Target, a response regulator from Alphaproteobacteria: MLRVICGHVQEDFRVPDDILISVIDDDESLCLAMVGLIRSFGYRASGHGSAEAFLRSGEMARARCIVTDIHMAGLNGLELKQLLDEQECHVPVIMMTARTEEALLMRARESGALCLLQKPFPADALIGWIDKALAT

Starting binder, an 84-residue minibinder: QSADEMLADAFRKNPEALQLYAEFLKAELEAGIEGERAERYERRFVELLSELTRAKEEGASEREIEEGREKVLELIREIRRAGQ

This is the structural model for those sequences.
């Protein structure tokens, strides 16, 4: 369920079963932690170590929200967002970064991302933005 | 209360819970710990994180909160040693 949590799936009966949140971060432990966090709030979640892995998964067609790191080897988060736009995928995208440069913030805003979260961030900030993404 | 519910409660109430959880998972991954051993460490982690979260919620002293945090960090160090 939560993976490290050794879970049996127990709480799915009371939450929307088809809401999938896709998490993309090449920091494996943080990616797993965010997936666990999102699942603990009742959503389905999956993690991917790269934008390419996410694209191969087919989740672009099913995800209701995408949470992606900006700085990744291969396709970065801004390039991923551009590719989603080119394919007319309008799933809300939450971006994450460890950097605070004003130019980066402007590029993320111009990309049409829902928001940019600065790492480290508290769990309720991520969940709050996911809830907002789903409410639109 | 299940482990999932305890984690969710900690995430709601403790701003550092996500980072501590990520460090715990990192230690397990680096140590190659899986299966029943991982399950036992996870139960201990969730219990300690819940104790820390409760202390913060009840307004415990900074010293008591630091002691609770240190218990979590010591478990993480124990996990790393187990992988050597």
């Amino acid at each position: 369920m939560l993976r490290v949590i050794c879970g049996h799936v127990q709480e799915d009966f009371r939450v929307p079963d088809d809401i999938l949140i896709s998490v993309i971060d090449d920091d494996e432990s943080l990616c797993l932690a965010m997936v666990g966090l999102i699942r603990s709030f009742g959503y389905r979640a999956s993690g991917h170590g790269s934008a390419e892995a996410f694209l191969r998964s087919g989740e672009m067609a099913r995800a209701r929200c995408i949470v992606t790191d900006i700085h990744m080897a291969g396709l970065n988060g801004l390039e991923l967002k551009q590719l989603l736009d080119e394919q007319e995928c309008h799933v809300p995208v939450i971006m994450m970064t460890a950097r605070t440069e004003e130019a980066l913030l402007m590029r993320a805003r111009e990309s049409g991302a829902l928001c940019l979260l600065q790492k480290p961030f508290p769990a309720d900030a991520l969940i709050g933005w996911i809830d907002k993404a789903l409410a639109t | 209360q299940s482990a999932d519910e305890m984690l969710a409660d900690a995430f709601r109430k403790n701003p550092e819970a996500l980072q501590l959880y990520a460090e715990f998972l990192k230690a397990e991954l680096e140590a190659g710990i899986e299966g029943e051993r991982a399950e036992r460490y996870e139960r201990r982690f969730v219990e300690l994180l819940s104790e820390l979260t409760r202390a913060k919620e009840e307004g415990a002293s900074e010293r008591e909160i630091e002691e609770g945090r240190e218990k979590v960090l010591e478990l993480i160090r124990e996990i790393r040693r187990a992988g050597q």

The site is a largely nonpolar, helical stretch of the target from E28 to F41, with F121, A123 and I5 nearby. The binder meets it mainly through helices 1 and 2. All structures and outcomes here are model predictions; none comes from an experiment.

Each step edits the parent sequence, the best design so far, and is compared with it. Edits always name binder residues.

## Step 1: helices 1 and 3

What happens with F11→V and E39→F?

Prediction: The variant ranks far lower, and the model cannot place it reliably. The binder's F11 lies against target L37, F41 and A123, a nonpolar patch that valine may be too short to cover. Binder E39 has no steady target contact, but its edit could also contribute.

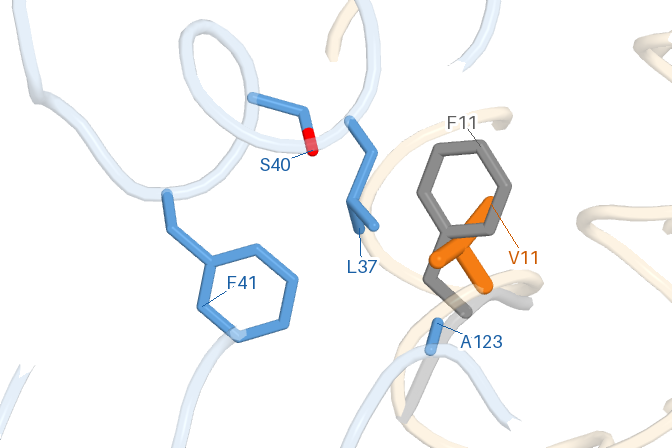
F11→V is overlaid on the parent's pose near target L37, S40, F41 and A123, with the old side chain gray, the new one orange and target residues blue. Dashes in these pictures mark polar contacts in a single prediction; the text counts only contacts that most of the models share.

## Step 2: helices 1 and 4

How do K13→H and K71→R fare?

Prediction: Predicted affinity rises, and both edits carry forward. The pose shifts, but neither position holds a target contact before or after, so contacts leave the gain unexplained.

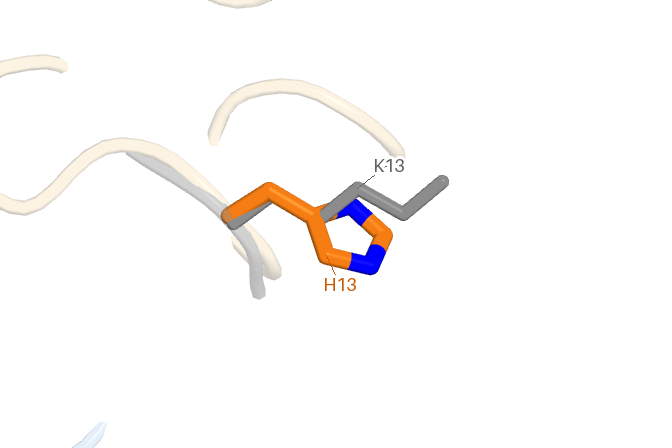
K13→H is shown, with no target residue close enough to draw.

## Step 3: neighbors in helix 1

What follows from F11→N and R12→T?

Prediction: Binding is much less likely, by the model, and the pose becomes uncertain. In the parent, F11 meets target L37 and A123, while R12 leans on target F41. Shorter, polar side chains probably cover this greasy surface poorly.

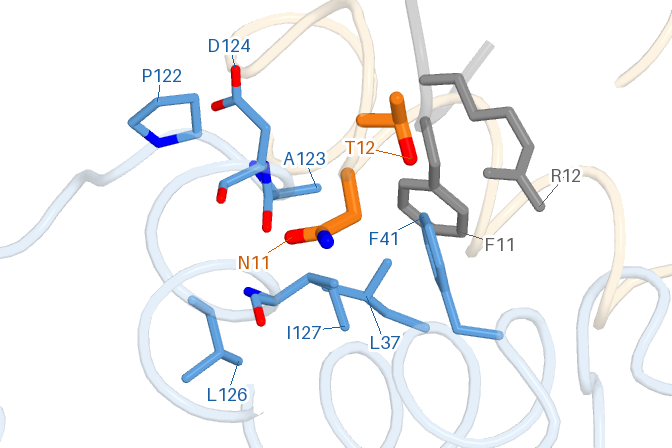
F11→N and R12→T are overlaid on the parent's pose near target L37, F41 and A123.

## Step 4: two aromatic rings

What about F11→M with Y21→A?

Prediction: Predicted affinity falls sharply, with no dependable pose. Methionine stays nonpolar but lacks the flat ring facing target L37 and A123, and alanine removes the ring over target A33. Either loss could matter.

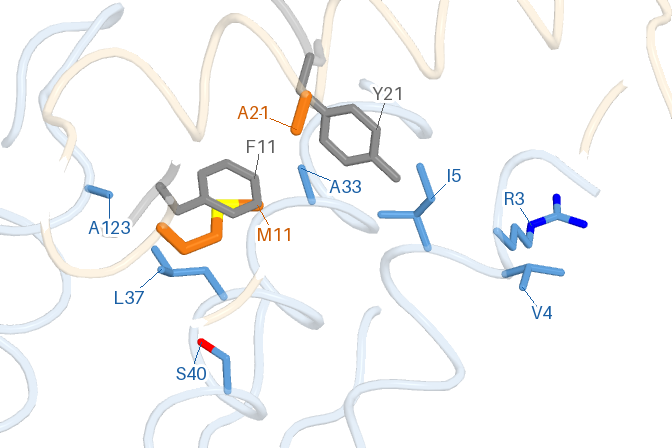
F11→M and Y21→A appear with target A33, L37, S40 and A123.

## Step 5: along helix 2

What do L18→M and A22→V do?

Prediction: The design ranks much lower, and its placement is unresolved. Binder L18 sits among target A33, L37, F121 and A123, and A22 touches target L30. Both replacements are nonpolar, which suggests that shape matters here too.

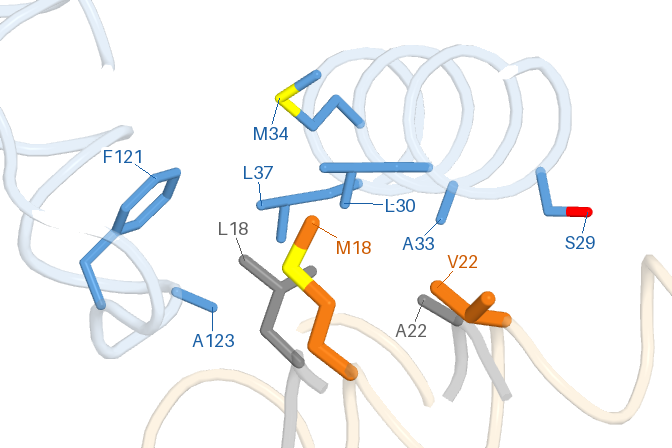
L18→M and A22→V appear with target L30, A33, L37 and F121.

## Step 6: two phenylalanines

How does the binder respond to Y21→F and L25→F?

Prediction: Predicted affinity falls steeply. Position 21 keeps target A33 and adds G36; position 25 keeps target L32 and A33 and adds S29. Binder K26, however, loses S29. Extra contacts need not mean a better fit, and these do not clearly explain the drop.

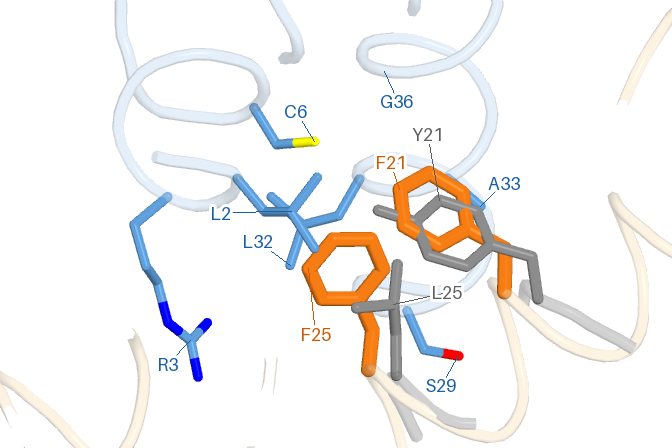
L25→F and Y21→F appear with target S29, L32, A33 and G36.

## Step 7: helices 2 and 3

What comes of E28→Q and A38→W?

Prediction: By the model, this variant is far less likely to bind, and no clear pose emerges. Neither binder position steadily touches the target in the parent. Bulky tryptophan might disturb the binder's own fold, but the contacts offer no explanation.

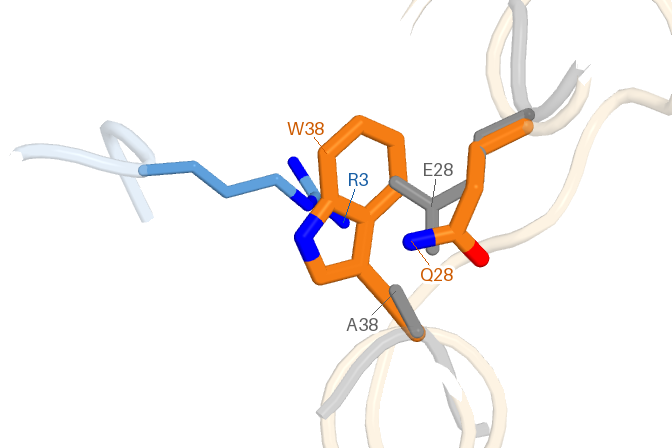
A38→W and E28→Q are overlaid on the parent's pose with target R3.

## Step 8: tryptophan and valine

Where do Q19→W and E57→V lead?

Prediction: The design ranks higher and becomes the parent sequence. Binder Q19 has no steady target contact, whereas W19 rests against target L30, K119, P120 and F121 and hydrogen-bonds to the F121 backbone. Tryptophan's broad ring and NH donor seem well suited to this loop.

Position 57, in helix 3, stays clear of the target, though its share of the gain is not isolated. As the pose shifts, binder L18 gains target M34 and binder L29 loses target L32.

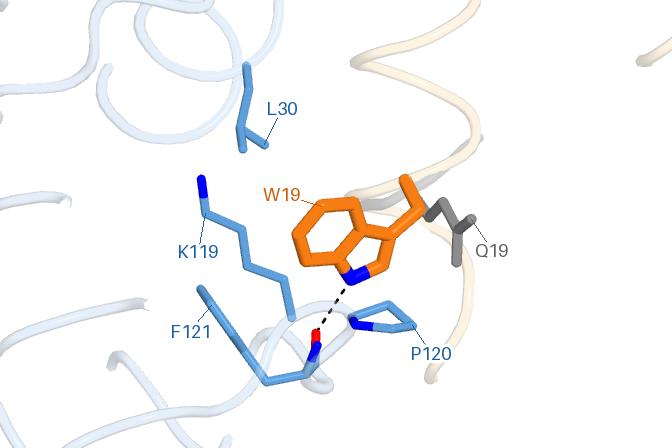
Q19→W appears with target L30, K119, P120 and F121.

## Step 9: three helices

What is the effect of F11→I, L29→W and E39→L?

Prediction: Predicted affinity falls a long way, and the binder has no trustworthy placement. Isoleucine replaces the ring on target L37, while tryptophan may crowd target E28 and S29, which binder L29 touches. Binder E39 has no steady target contact to lose.

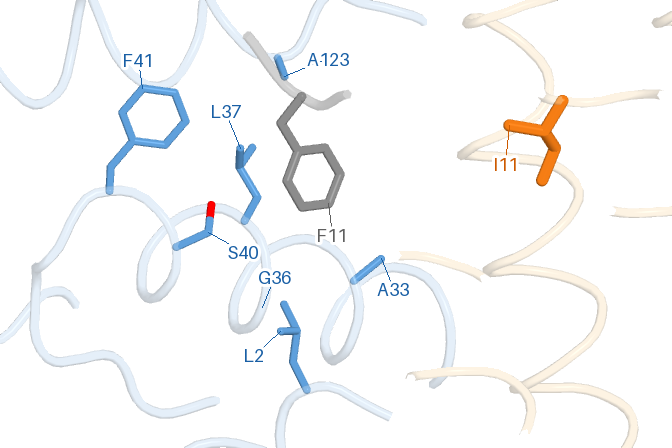
F11→I is overlaid on the parent's pose near target L37, S40 and F41.

## Step 10: helix 1 and its loop

What happens with F11→L, R12→A and P15→I?

Prediction: The variant ranks far lower, with its pose in doubt. The edits shrink the side chains meeting target L37 and F41. Binder P15 only grazes target P122 and A123, but its rigidity may help shape the loop.

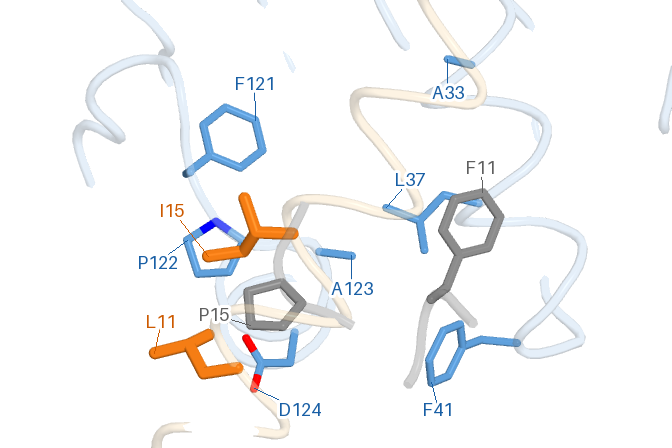
F11→L and P15→I are overlaid on the parent's pose near target L37, P122 and A123.

## Step 11: one helical turn apart

How do A8→M and R12→E fare together?

Prediction: The model finds binding much less likely. Position 8 goes from brushing target S40 to resting on F41, and position 12 still meets F41. Contacts alone do not account for this; added bulk or the reversed charge beside that aromatic ring may be responsible.

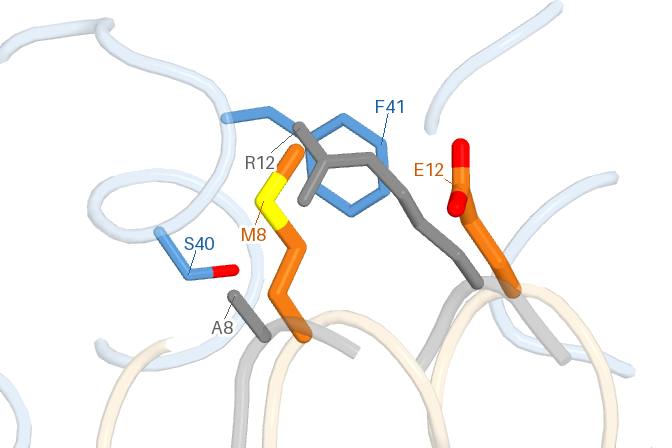
R12→E and A8→M appear with target S40 and F41.

## Step 12: leucine and tyrosine

What follows from D4→L and W19→Y?

Prediction: Predicted affinity falls heavily, and no pose is convincing. Tyrosine is aromatic but probably cannot reproduce both W19's coverage of target L30 and K119 to F121 and its backbone hydrogen bond. Binder D4, in helix 1, only skims target I5, though its edit may count too.

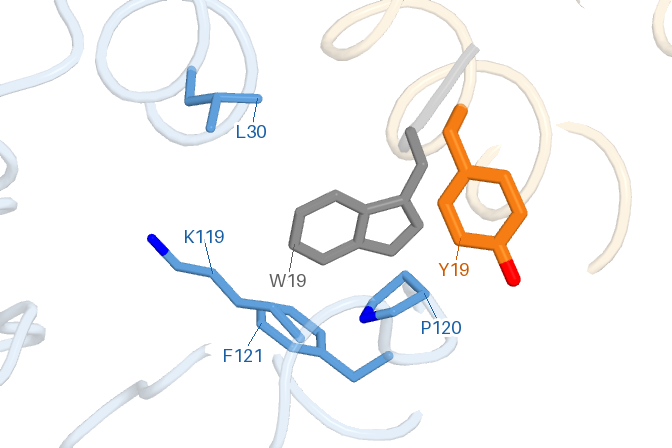
W19→Y appears with target L30, K119, P120 and F121.

## Step 13: three polar replacements

What do L7→T, F11→K and A22→N do?

Prediction: The design ranks much lower and cannot be placed with confidence. Lysine brings charge to the position facing target L37, and asparagine brings an amide to the one facing L30. Both are likely poor partners for leucine. Binder L7 lacks a steady target contact here.

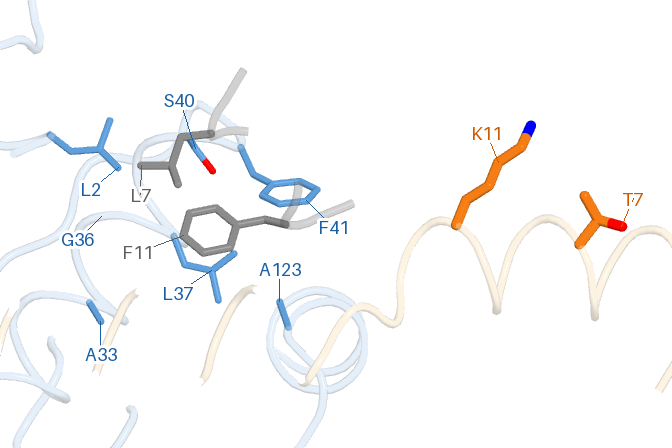
F11→K and L7→T are overlaid on the parent's pose near target L37, S40 and F41.

## Step 14: two charges and a ring

What about F11→E, Y21→K and L29→F?

Prediction: Binding becomes far less likely, by the model, and the pose is unsettled. Charges replace the rings on target L37 and A33, and burying them is probably costly. The effect of phenylalanine beside target E28 and S29 cannot be separated out.

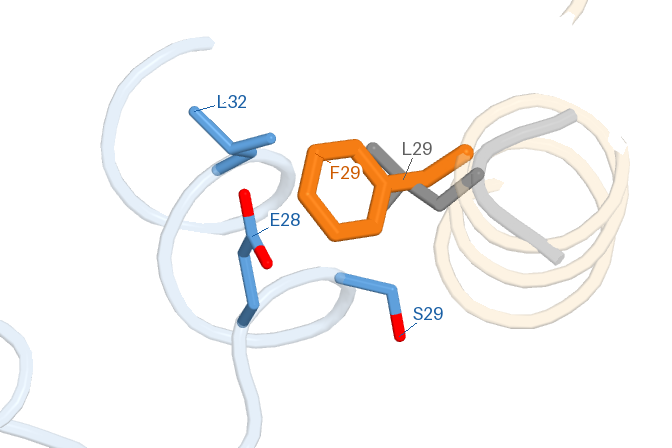
L29→F is overlaid on the parent's pose near target E28, S29 and L32.

## Step 15: helices 2 and 4

Where do L25→H, L73→E and I76→Y lead?

Prediction: Predicted affinity rises, and all three edits join the parent sequence. H25 keeps leucine's contacts with target S29, L32 and A33; its compact, polar ring may suit this mixed surface. Positions 73 and 76 remain off the interface.

The pose shifts, bringing binder A8 onto target S40, F11 onto F41 and Y21 onto G36. This reseating may explain the gain, but no single edit can be credited.

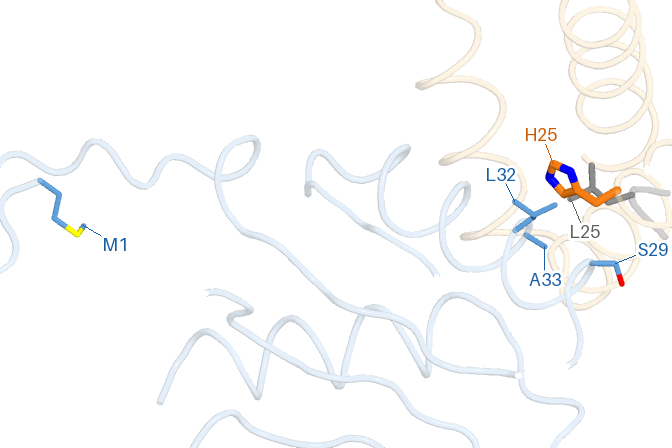
L25→H appears with target S29, L32 and A33.

## Step 16: helices 1 and 2

What comes of L7→F, A22→G and K26→M?

Prediction: The variant ranks far lower, without a reliable pose. Glycine removes the methyl group touching target L30 and may loosen helix 2. Methionine removes a charge beside polar target S29, and phenylalanine adds bulk where binder L7 just reaches target S40.

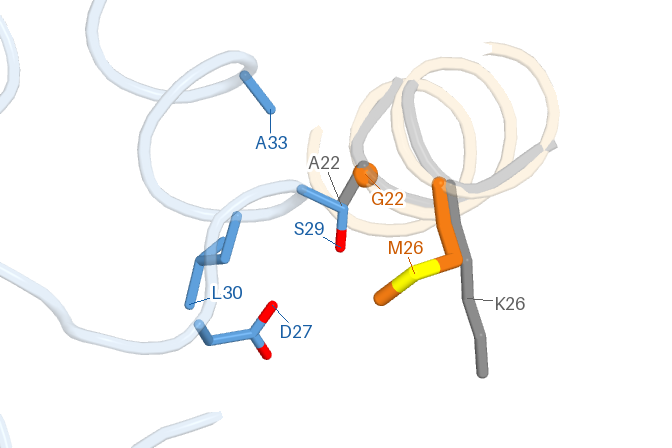
A22→G and K26→M are overlaid on the parent's pose near target S29, L30 and A33.

## The resulting binder

The best design comes from step 15: QSADEMLADAFRHNPEALWLYAEFHKAELEAGIEGERAERYERRFVELLSELTRAKVEGASEREIEEGRERVEELYREIRRAGQ

It carries K13→H, Q19→W, L25→H, E57→V, K71→R, L73→E and I76→Y. It ranks far higher than the start, and the model is confident of its interface.

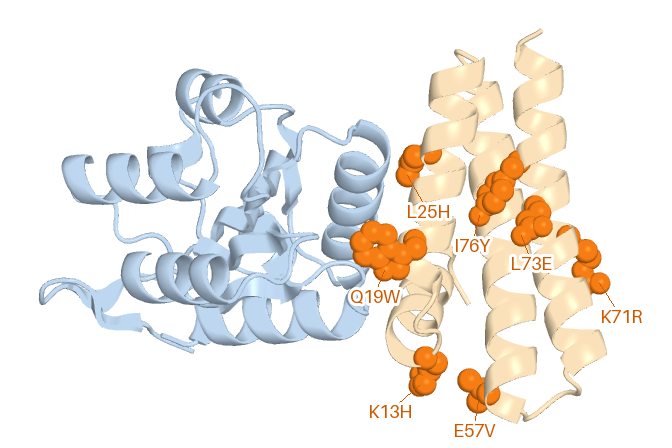
The whole final complex shows the target pale blue, the binder pale orange and the side chains changed from the start as orange spheres.

## What this target wants

The predictions favor a nonpolar center with well-fitted shapes: binder F11 against target L37, F41 and A123, and binder L18 against target A33, M34, L37 and F121. Beside it, they favor tryptophan at 19, covering target L30 and the K119 to F121 loop while hydrogen-bonding to its backbone.

Around that center, they favor small alanines at 8 and 22, facing target S40 and L30, with R12 along target F41 and Y21 over target A33 and G36. Compact H25, polar K26 and aliphatic L29 cover the end near target S29.

They argue against giving up the ring at 11, since every variant that does so ranks far lower, whether the replacement is nonpolar, polar or charged. They also discourage tyrosine at 19, replacing A22, and large rings at 29. Because every step combines edits, these preferences for individual positions remain inferences.